# Designing a minibinder against an MGMT family protein

The target was an MGMT family protein from Desulfuromonadales.

Target sequence: MAEKKTGLLFQCIYTLVKQIPPGYVCSYGCLAQKVGCTARTVGFALSALPARNDVPWQRIVNSRGMISPRADGGRHQLQRDLLEIEGVCFDGTNRIDLIAHGWNFP

Starting binder: MDLELLDEIGPAKDRIFDEFEVYAREHGDRTVESLRRFFHRRLAEVLRENPEFARVLTPEMAEDMLLFGIEVFLERQAQ

This is the structural model for those sequences.
């Protein structure tokens, strides 16, 4: 287990993200633990997605249930809009209740 | 092909943040501004040593890396 195979890490991340149904979210850290990488690597993988993709990247949030800052502030608002359309609720401090909306991978 | 290169960039990025944690502890310089300067300097060095990374790593992606790294850094300091 000295190194991960090239090209398989990002694909593993995307495959797991695709399993999250609408109305649910997962934190970067929890997904990273499932994959065997760092939360920063999960964040990087999502940042690397092309504009047209089939990965529900909006369903990944930080450990506080908040949307992470993005270089493109429009993507921050888009993520919130997409999650609200999916039925995810934000409280008065802009946090998602991870007990109510958190996804547990089988 | 691009996924293979992205998989190489990931660990290089994590090393930059690990290096900053050491720097911050040794110098007592734990500000967001110091992390931003450190990241930009180290990433520029990594890109000079690995020019092929520029084929896939855009300035926007680099800024997203930094923003996320700052978030993780601040979470660790709160603990």
């Amino acid at each position: 287990m000295a190194e991960k195979k090239t090209g398989l890490l990002f694909q593993c991340i995307y495959t797991l993200v695709k399993q999250i149904p609408p109305g649910y979210v997962c934190s970067y850290g929890c997904l990273a633990q499932k994959v065997g990488c760092t939360a920063r690597t999960v964040g990087f993988a999502l940042s690397a997605l092309p504009a047209r993709n089939d990965v529900p990247w909006q369903r990944i949030v930080n450990s506080r249930g908040m949307i992470s800052p993005r270089a493109d502030g429009g993507r921050h608002q888009l993520q919130r809009d997409l999650l609200e359309i999916e039925g995810v609720c934000f409280d008065g401090t802009n946090r998602i209740d991870l007990i109510a909306h958190g996804w547990n991978f089988p | 092909m691009d996924l293979e290169l992205l998989d190489e960039i990931g660990p290089a990025k994590d090393r930059i943040f690990d290096e900053f944690e050491v720097y911050a502890r040794e110098h007592g310089d734990r500000t967001v501004e110091s992390l931003r300067r450190f990241f930009h300097r180290r990433l520029a060095e990594v890109l000079r040593e690995n020019p092929e990374f520029a084929r896939v790593l855009t300035p926007e992606m680099a800024e997203d890396m930094l923003l996320f790294g700052i978030e993780v850094f601040l979470e660790r300091q709160a603990q």

Every structure and every effect on binding described here came from computational prediction, not from laboratory measurement.

## Helices 1 and 4

In the first mutant, L6F seemed to diminish predicted affinity. Like the leucine, the ring in binder helix 1 lay against the target's F10, F44 and A48. Binder D7, however, exchanged its hydrogen bonds to the target's L8 and L9 backbone for one to T6. The larger side chain may have fitted this hydrophobic patch less comfortably. The starting design remained the running best.

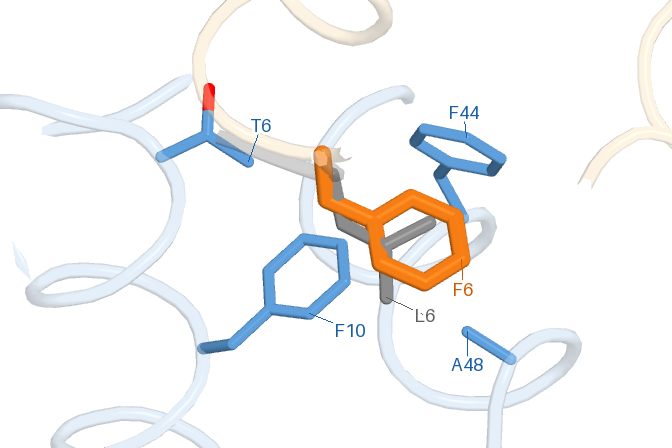
Close-up of L6F with target T6, F10, F44 and A48, showing the old side chain in gray, the new one in orange and target residues in blue. Only one of the repeated predictions is pictured each time, with dashes for its possible hydrogen bonds; some don't hold up in repeat predictions, and the text doesn't count them.

Predicted binding with I9D/F68L/E71S worsened sharply, and the mutant could not be placed reliably on the target. Binder I9 had touched target F44, F68 had rested against target Y28, A39 and R40, and E71 had hydrogen-bonded to target N62 and S68. A charge beside an aromatic ring or either shortened side chain could have been responsible.

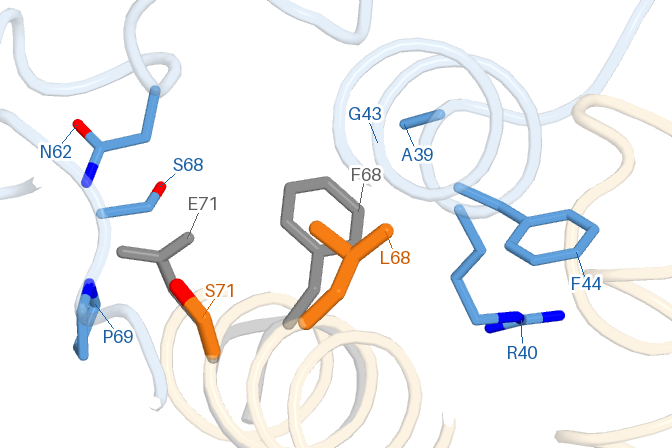
E71S and F68L laid onto the earlier design's pose, with target A39, R40, G43, F44, N62, S68 and P69.

The next change was L3K/I9M/E71F, and the binder's modeled hold became far looser, again without a dependable pose. Binder L3 and I9 had met the target's F10 and F44, respectively. A phenylalanine at 71 could not have made the glutamate's hydrogen bonds, although its share of the damage was not isolated.

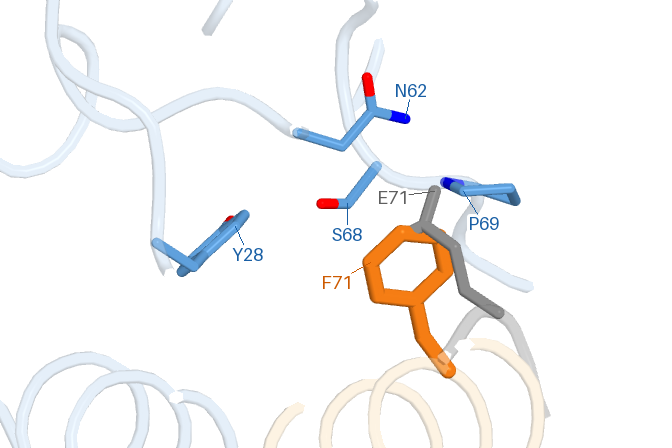
Close-up of E71F with target Y28, N62, S68 and P69.

What was modeled next was P11H, and it appeared to enhance binding greatly. Neither residue made steady contact with the target. Proline lacks the backbone NH that a helix needs for hydrogen bonding, so replacing it may have steadied helix 1. Binder F68 gained contact with target G43 and S68, while D7 lost its bonds to the target's L8 and L9 backbone, a loss that therefore need not be costly. This mutant became the running best.

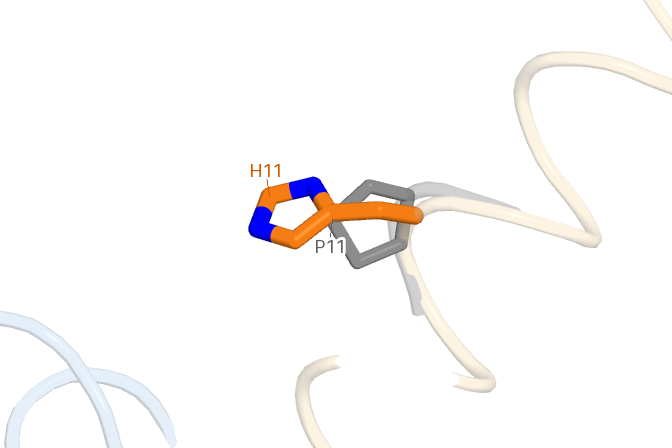
Close-up of P11H, with no target residue near enough to be drawn.

L6R/D7N/F68M seemed to diminish predicted affinity severely and left the binding pose uncertain. It put a charge where binder L6 had met the target's hydrophobic patch, neutralized D7 beside target T6, and removed the ring that had lain against target Y28, G43, S68 and R70. Their separate costs were unknown.

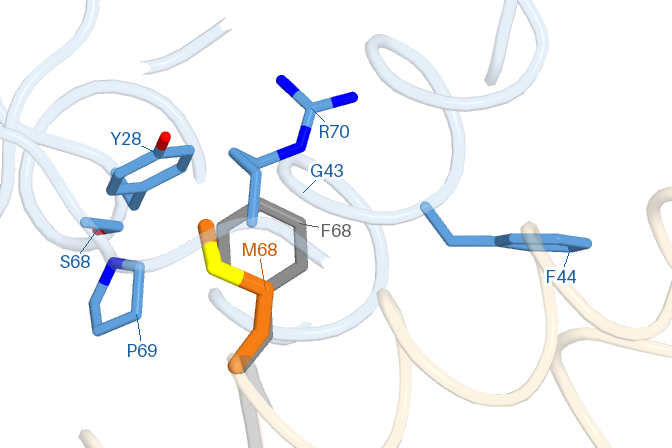
F68M laid onto the earlier design's pose, with target Y28, G43, F44, S68, P69 and R70.

Predicted binding with K13Q held. The binder's lysine had sat near the like charge of target R40, but had also touched F44 and hydrogen-bonded to T41. Glutamine kept only the contact with R40, and binder D18 gained a salt bridge to that arginine. Relief from repulsion may have been offset by the lost contacts, and the lysine was kept.

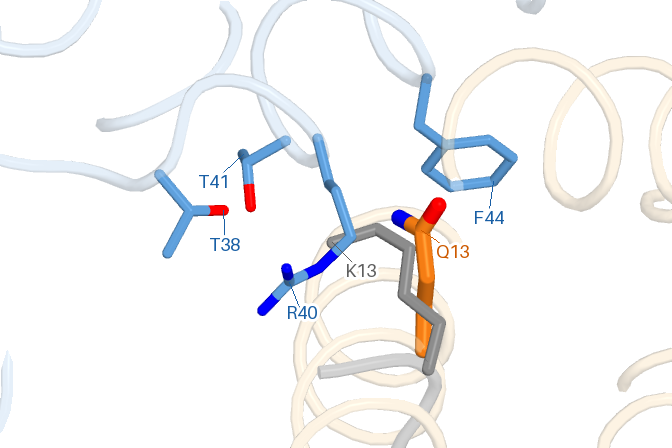
Close-up of K13Q with target T38, R40, T41 and F44.

## Helix 4 and the target loop around S68

The change E71D gave a looser modeled hold. Aspartate still hydrogen-bonded to target N62 and S68 and added a salt bridge to R64, but it no longer nestled against N62 and S68. Glutamate's extra methylene probably allowed a closer fit, for which the new charge pair did not compensate.

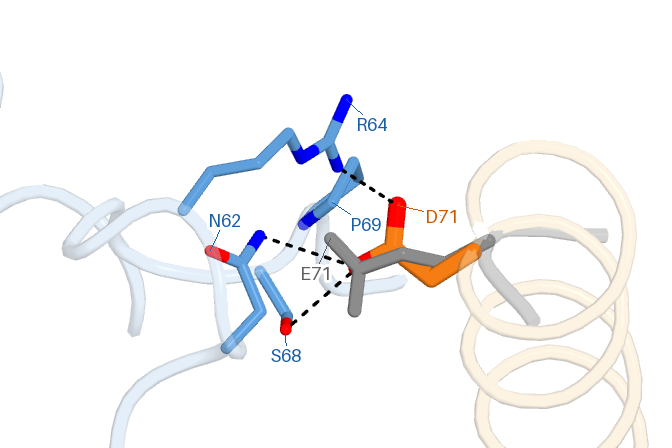
Close-up of E71D with target N62, R64, S68 and P69.

F68D was modeled next, and it appeared to impair binding severely, with no reliable pose emerging. As a lone change, it showed how much this position mattered. The ring had covered target Y28, G43, S68 and R70. A small carboxylate presumably could not fill that space, even with an arginine nearby, and would be costly to bury.

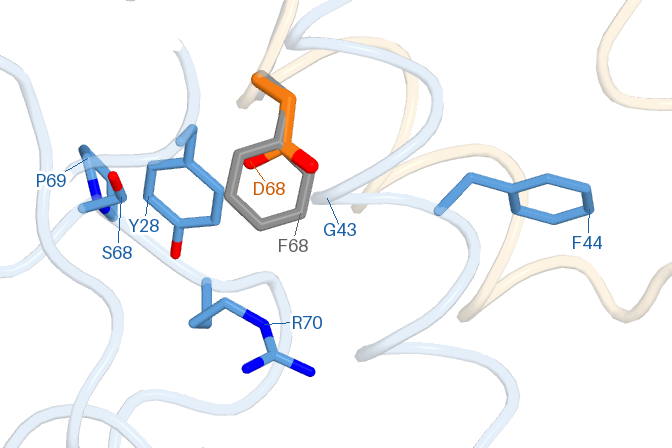
F68D laid onto the earlier design's pose, with target Y28, G43, F44, S68, P69 and R70.

## Helix 1 along the target's F10, R40 and F44

K13L/H27N/R30Y seemed to enhance predicted affinity greatly. Binder L13 lay against target F44 without placing a positive charge beside R40, whereas positions 27 and 30 had no steady target contact before or after. Binder M1 also reached target P50, and D7 bonded to the G7 backbone, though L6 left F44.

Since K13Q had removed the charge without benefit, leucine's hydrophobic contact was a plausible explanation, but the other two changes could have helped indirectly. All three joined P11H in the running best.

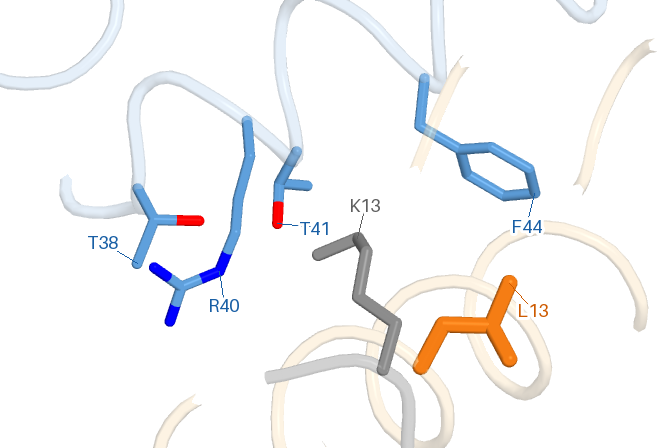
Close-up of K13L with target T38, R40, T41 and F44.

Predicted binding with L3Y stayed about level. The binder's leucine had touched only target G7, while tyrosine also reached F10, Q11 and Y14. Meanwhile, binder L6 lost contact with target A48. Covering more surface brought no net gain here, and L3 stayed.

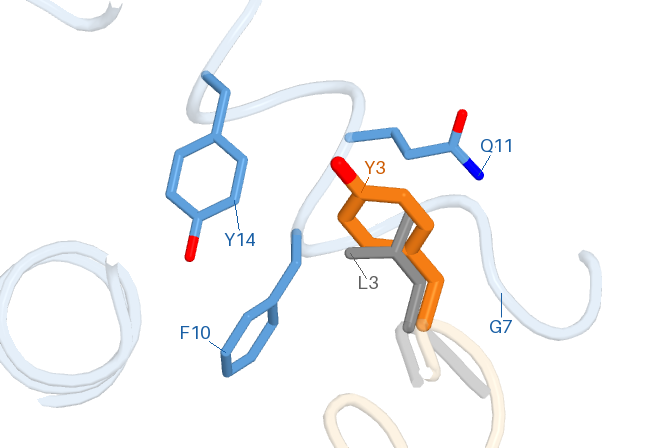
Close-up of L3Y with target G7, F10, Q11 and Y14.

With the change F17L, the modeled hold was neither tighter nor looser. Both side chains leaned on target R40, and binder D14 gained a backbone hydrogen bond with that residue. An aliphatic side chain apparently served as well as a ring, so the running best kept F17.

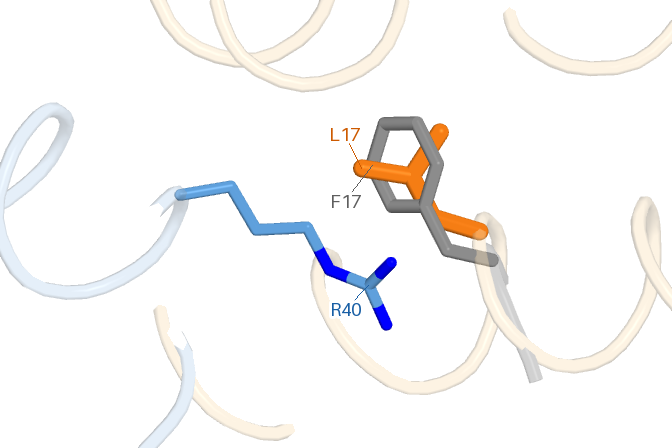
Close-up of F17L with target R40.

When E8D/G10Q/L13E was modeled, it appeared to impair binding greatly. Binder D8 lost the glutamate's contact with target T6, and E13 only grazed target R40 and F44. Where glycine had scarcely met the target, Q10 pressed against F10, T41 and F44 and hydrogen-bonded to T41. Binder D7 lost its bonds to the target's G7 and L8 backbone. Crowding at 10 or lost hydrophobic cover at 13 might have outweighed the new contacts.

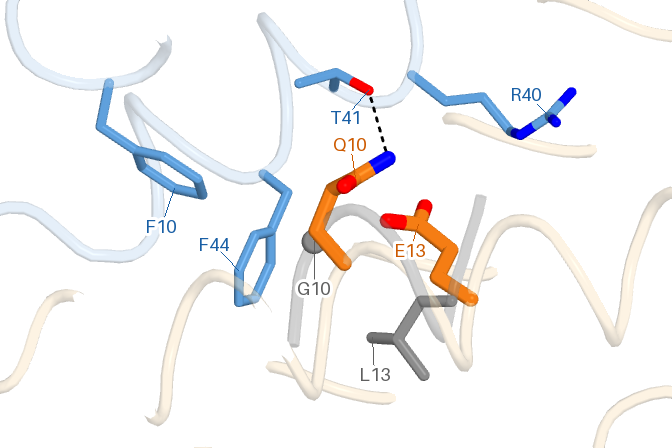
Close-up of G10Q and L13E with target F10, R40, T41 and F44.

## Polar and hydrophobic contacts across both helices

D14S/E63A/E75D seemed to diminish predicted affinity sharply. Binder D14 had hydrogen-bonded to target T38 and formed a salt bridge with R40, and serine did neither. Binder A63 hardly reached target A71, which the glutamate had touched, while D75 traded a hydrogen bond to target S63 for a salt bridge to R64. The loss at 14 was a likely, though unproven, cause.

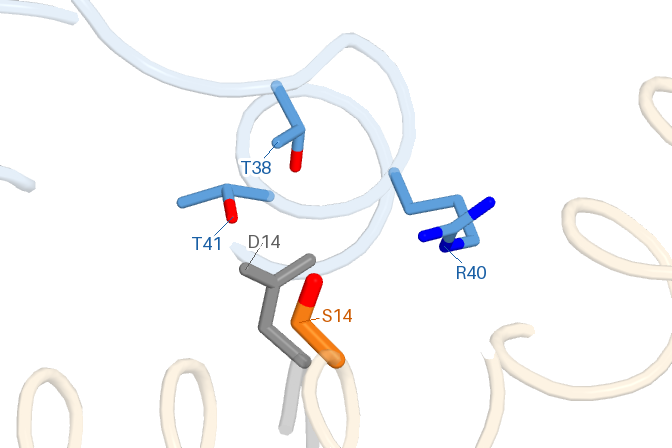
Close-up of D14S with target T38, R40 and T41.

Predicted binding with M1I/M61S/V72Q worsened greatly. Binder M1 had rested on target Y14 and P50, but isoleucine only brushed P50. Serine at 61 gave up methionine's contacts with target F44 and A48, while Q72 met target R40 more closely than valine had. Binder I9 and L57 also left F44, although F17 reached it. Thinner cover over this hydrophobic patch may have explained much of the decline.

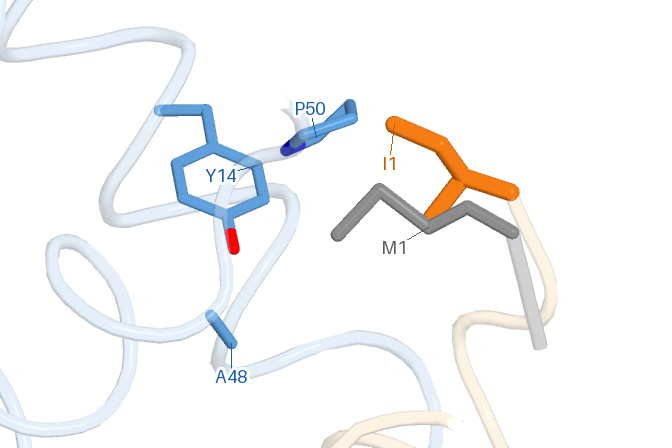
Close-up of M1I with target Y14, A48 and P50.

The change L6I made the modeled hold looser. Isoleucine touched the same target residues as leucine, F10 and A48, so the contacts did not explain the result. Its branch near the backbone suits a helix less well and alters its shape. Together with L6F, this suggested that hydrophobicity alone was not enough at position 6.

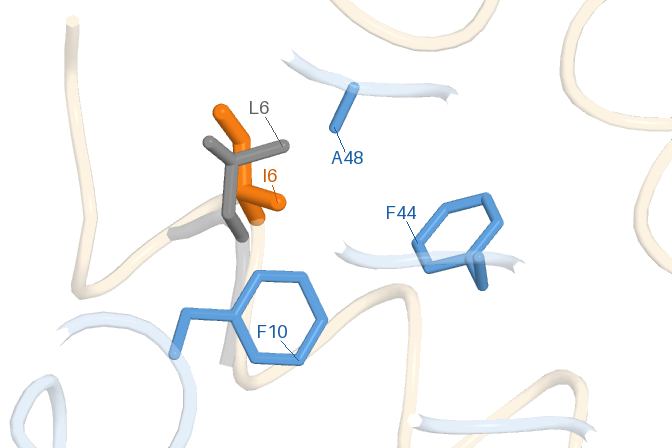
Close-up of L6I with target F10, F44 and A48.

What was modeled in this case was D14Q/F17L/D64E, and it appeared to impair binding severely, leaving no trustworthy pose. F17L had been tolerated alone, which pointed toward the aspartates. Glutamine at 14 could not form the salt bridge to target R40. Binder D64 had paired with target R70 and hydrogen-bonded to S47 and the A71 backbone, an arrangement that a longer side chain might have upset.

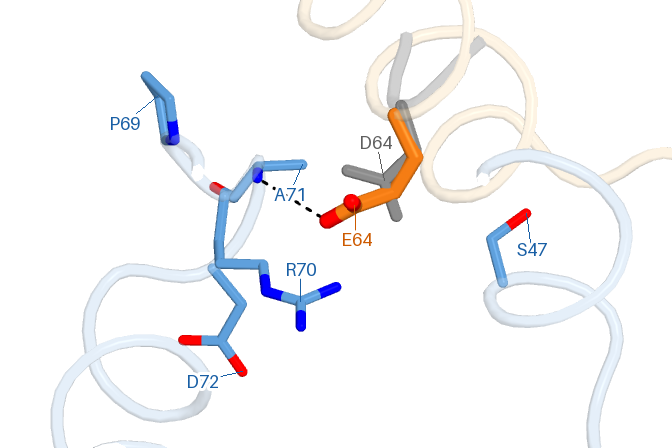
Close-up of D64E with target S47, P69, R70, A71 and D72.

F17P/E60Q/E71D seemed to diminish predicted affinity greatly. Binder P17 still touched target R40, but proline probably strained helix 1. Q60 removed a negative charge near target D72 and made little contact. Binder D71 paired with target R64 and this time lost the hydrogen bonds to N62 and S68. E71D had already been unfavorable alone, and the proline may have deepened the loss.

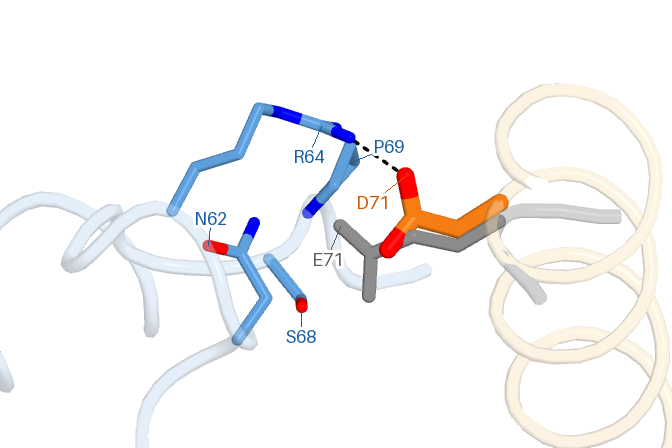
Close-up of E71D with target N62, R64, S68 and P69.

## Helix 4 beside the target's N62 and S63

Predicted binding with E71R worsened sharply. Arginine abandoned target N62 and S68 and hydrogen-bonded to the backbone of V35 instead, while binder E75 lost its bond to target S63. A long, positive side chain seemed poorly suited to a loop that carried the target's own R64 and R70.

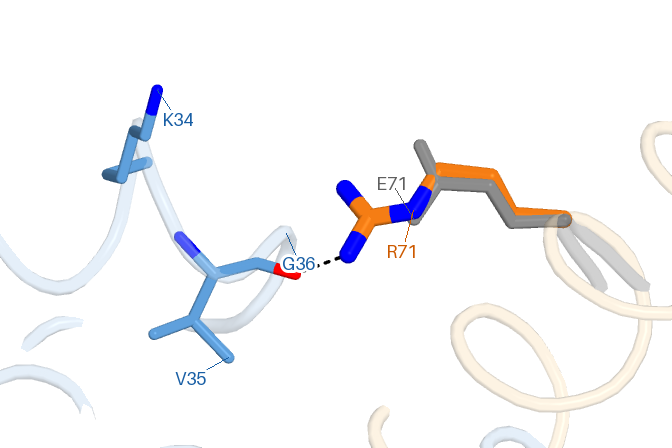
E71R with target K34, V35 and G36, the old binder laid onto the new pose.

The change E75D left the modeled hold neither tighter nor looser. The binder's glutamate had hydrogen-bonded to target S63, whereas aspartate only skimmed S63 and R64. That bond therefore looked dispensable, and the decline with D14S/E63A/E75D more likely came from its other changes. E75 was retained.

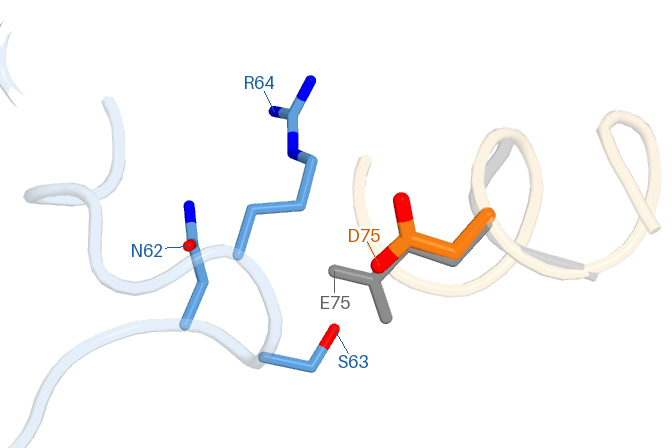
Close-up of E75D with target N62, S63 and R64.

## The complete interface

The best design overall carried P11H/K13L/H27N/R30Y. It was predicted to bind far better than the starting design, and its interface was modeled with confidence.

Final binder: MDLELLDEIGHALDRIFDEFEVYARENGDYTVESLRRFFHRRLAEVLRENPEFARVLTPEMAEDMLLFGIEVFLERQAQ

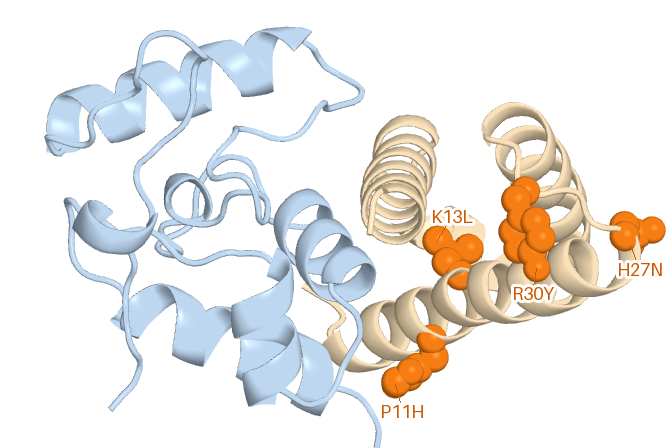
The whole final complex, with the target in pale blue, the binder in pale orange and the side chains that differ from the start as orange spheres.

The predictions favored hydrophobic cover over the target's F10, F44 and A48, supplied by binder L6, I9, L13, L57, M61 and M65. Leucine was preferred to phenylalanine or isoleucine at 6. Single changes also supported the large ring of binder F68, against target Y28, R40, G43, S68 and R70, and a glutamate at 71, long enough to fit against target N62 and S68.

The favored design met the target's arginines with acids, pairing binder D14 and D18 with R40 and binder D64 with R70, while D7 bonded to the target backbone from G7 to F10. Of these, 7, 14 and 64 were changed only in combinations, and 18 was never changed. Binder positions 3, 17 and 75 tolerated tyrosine, leucine and aspartate, respectively.

The predictions argued against proline within helix 1, aspartate at 68, a shorter acid or an arginine at 71 and, less directly, polar replacements over the hydrophobic patch.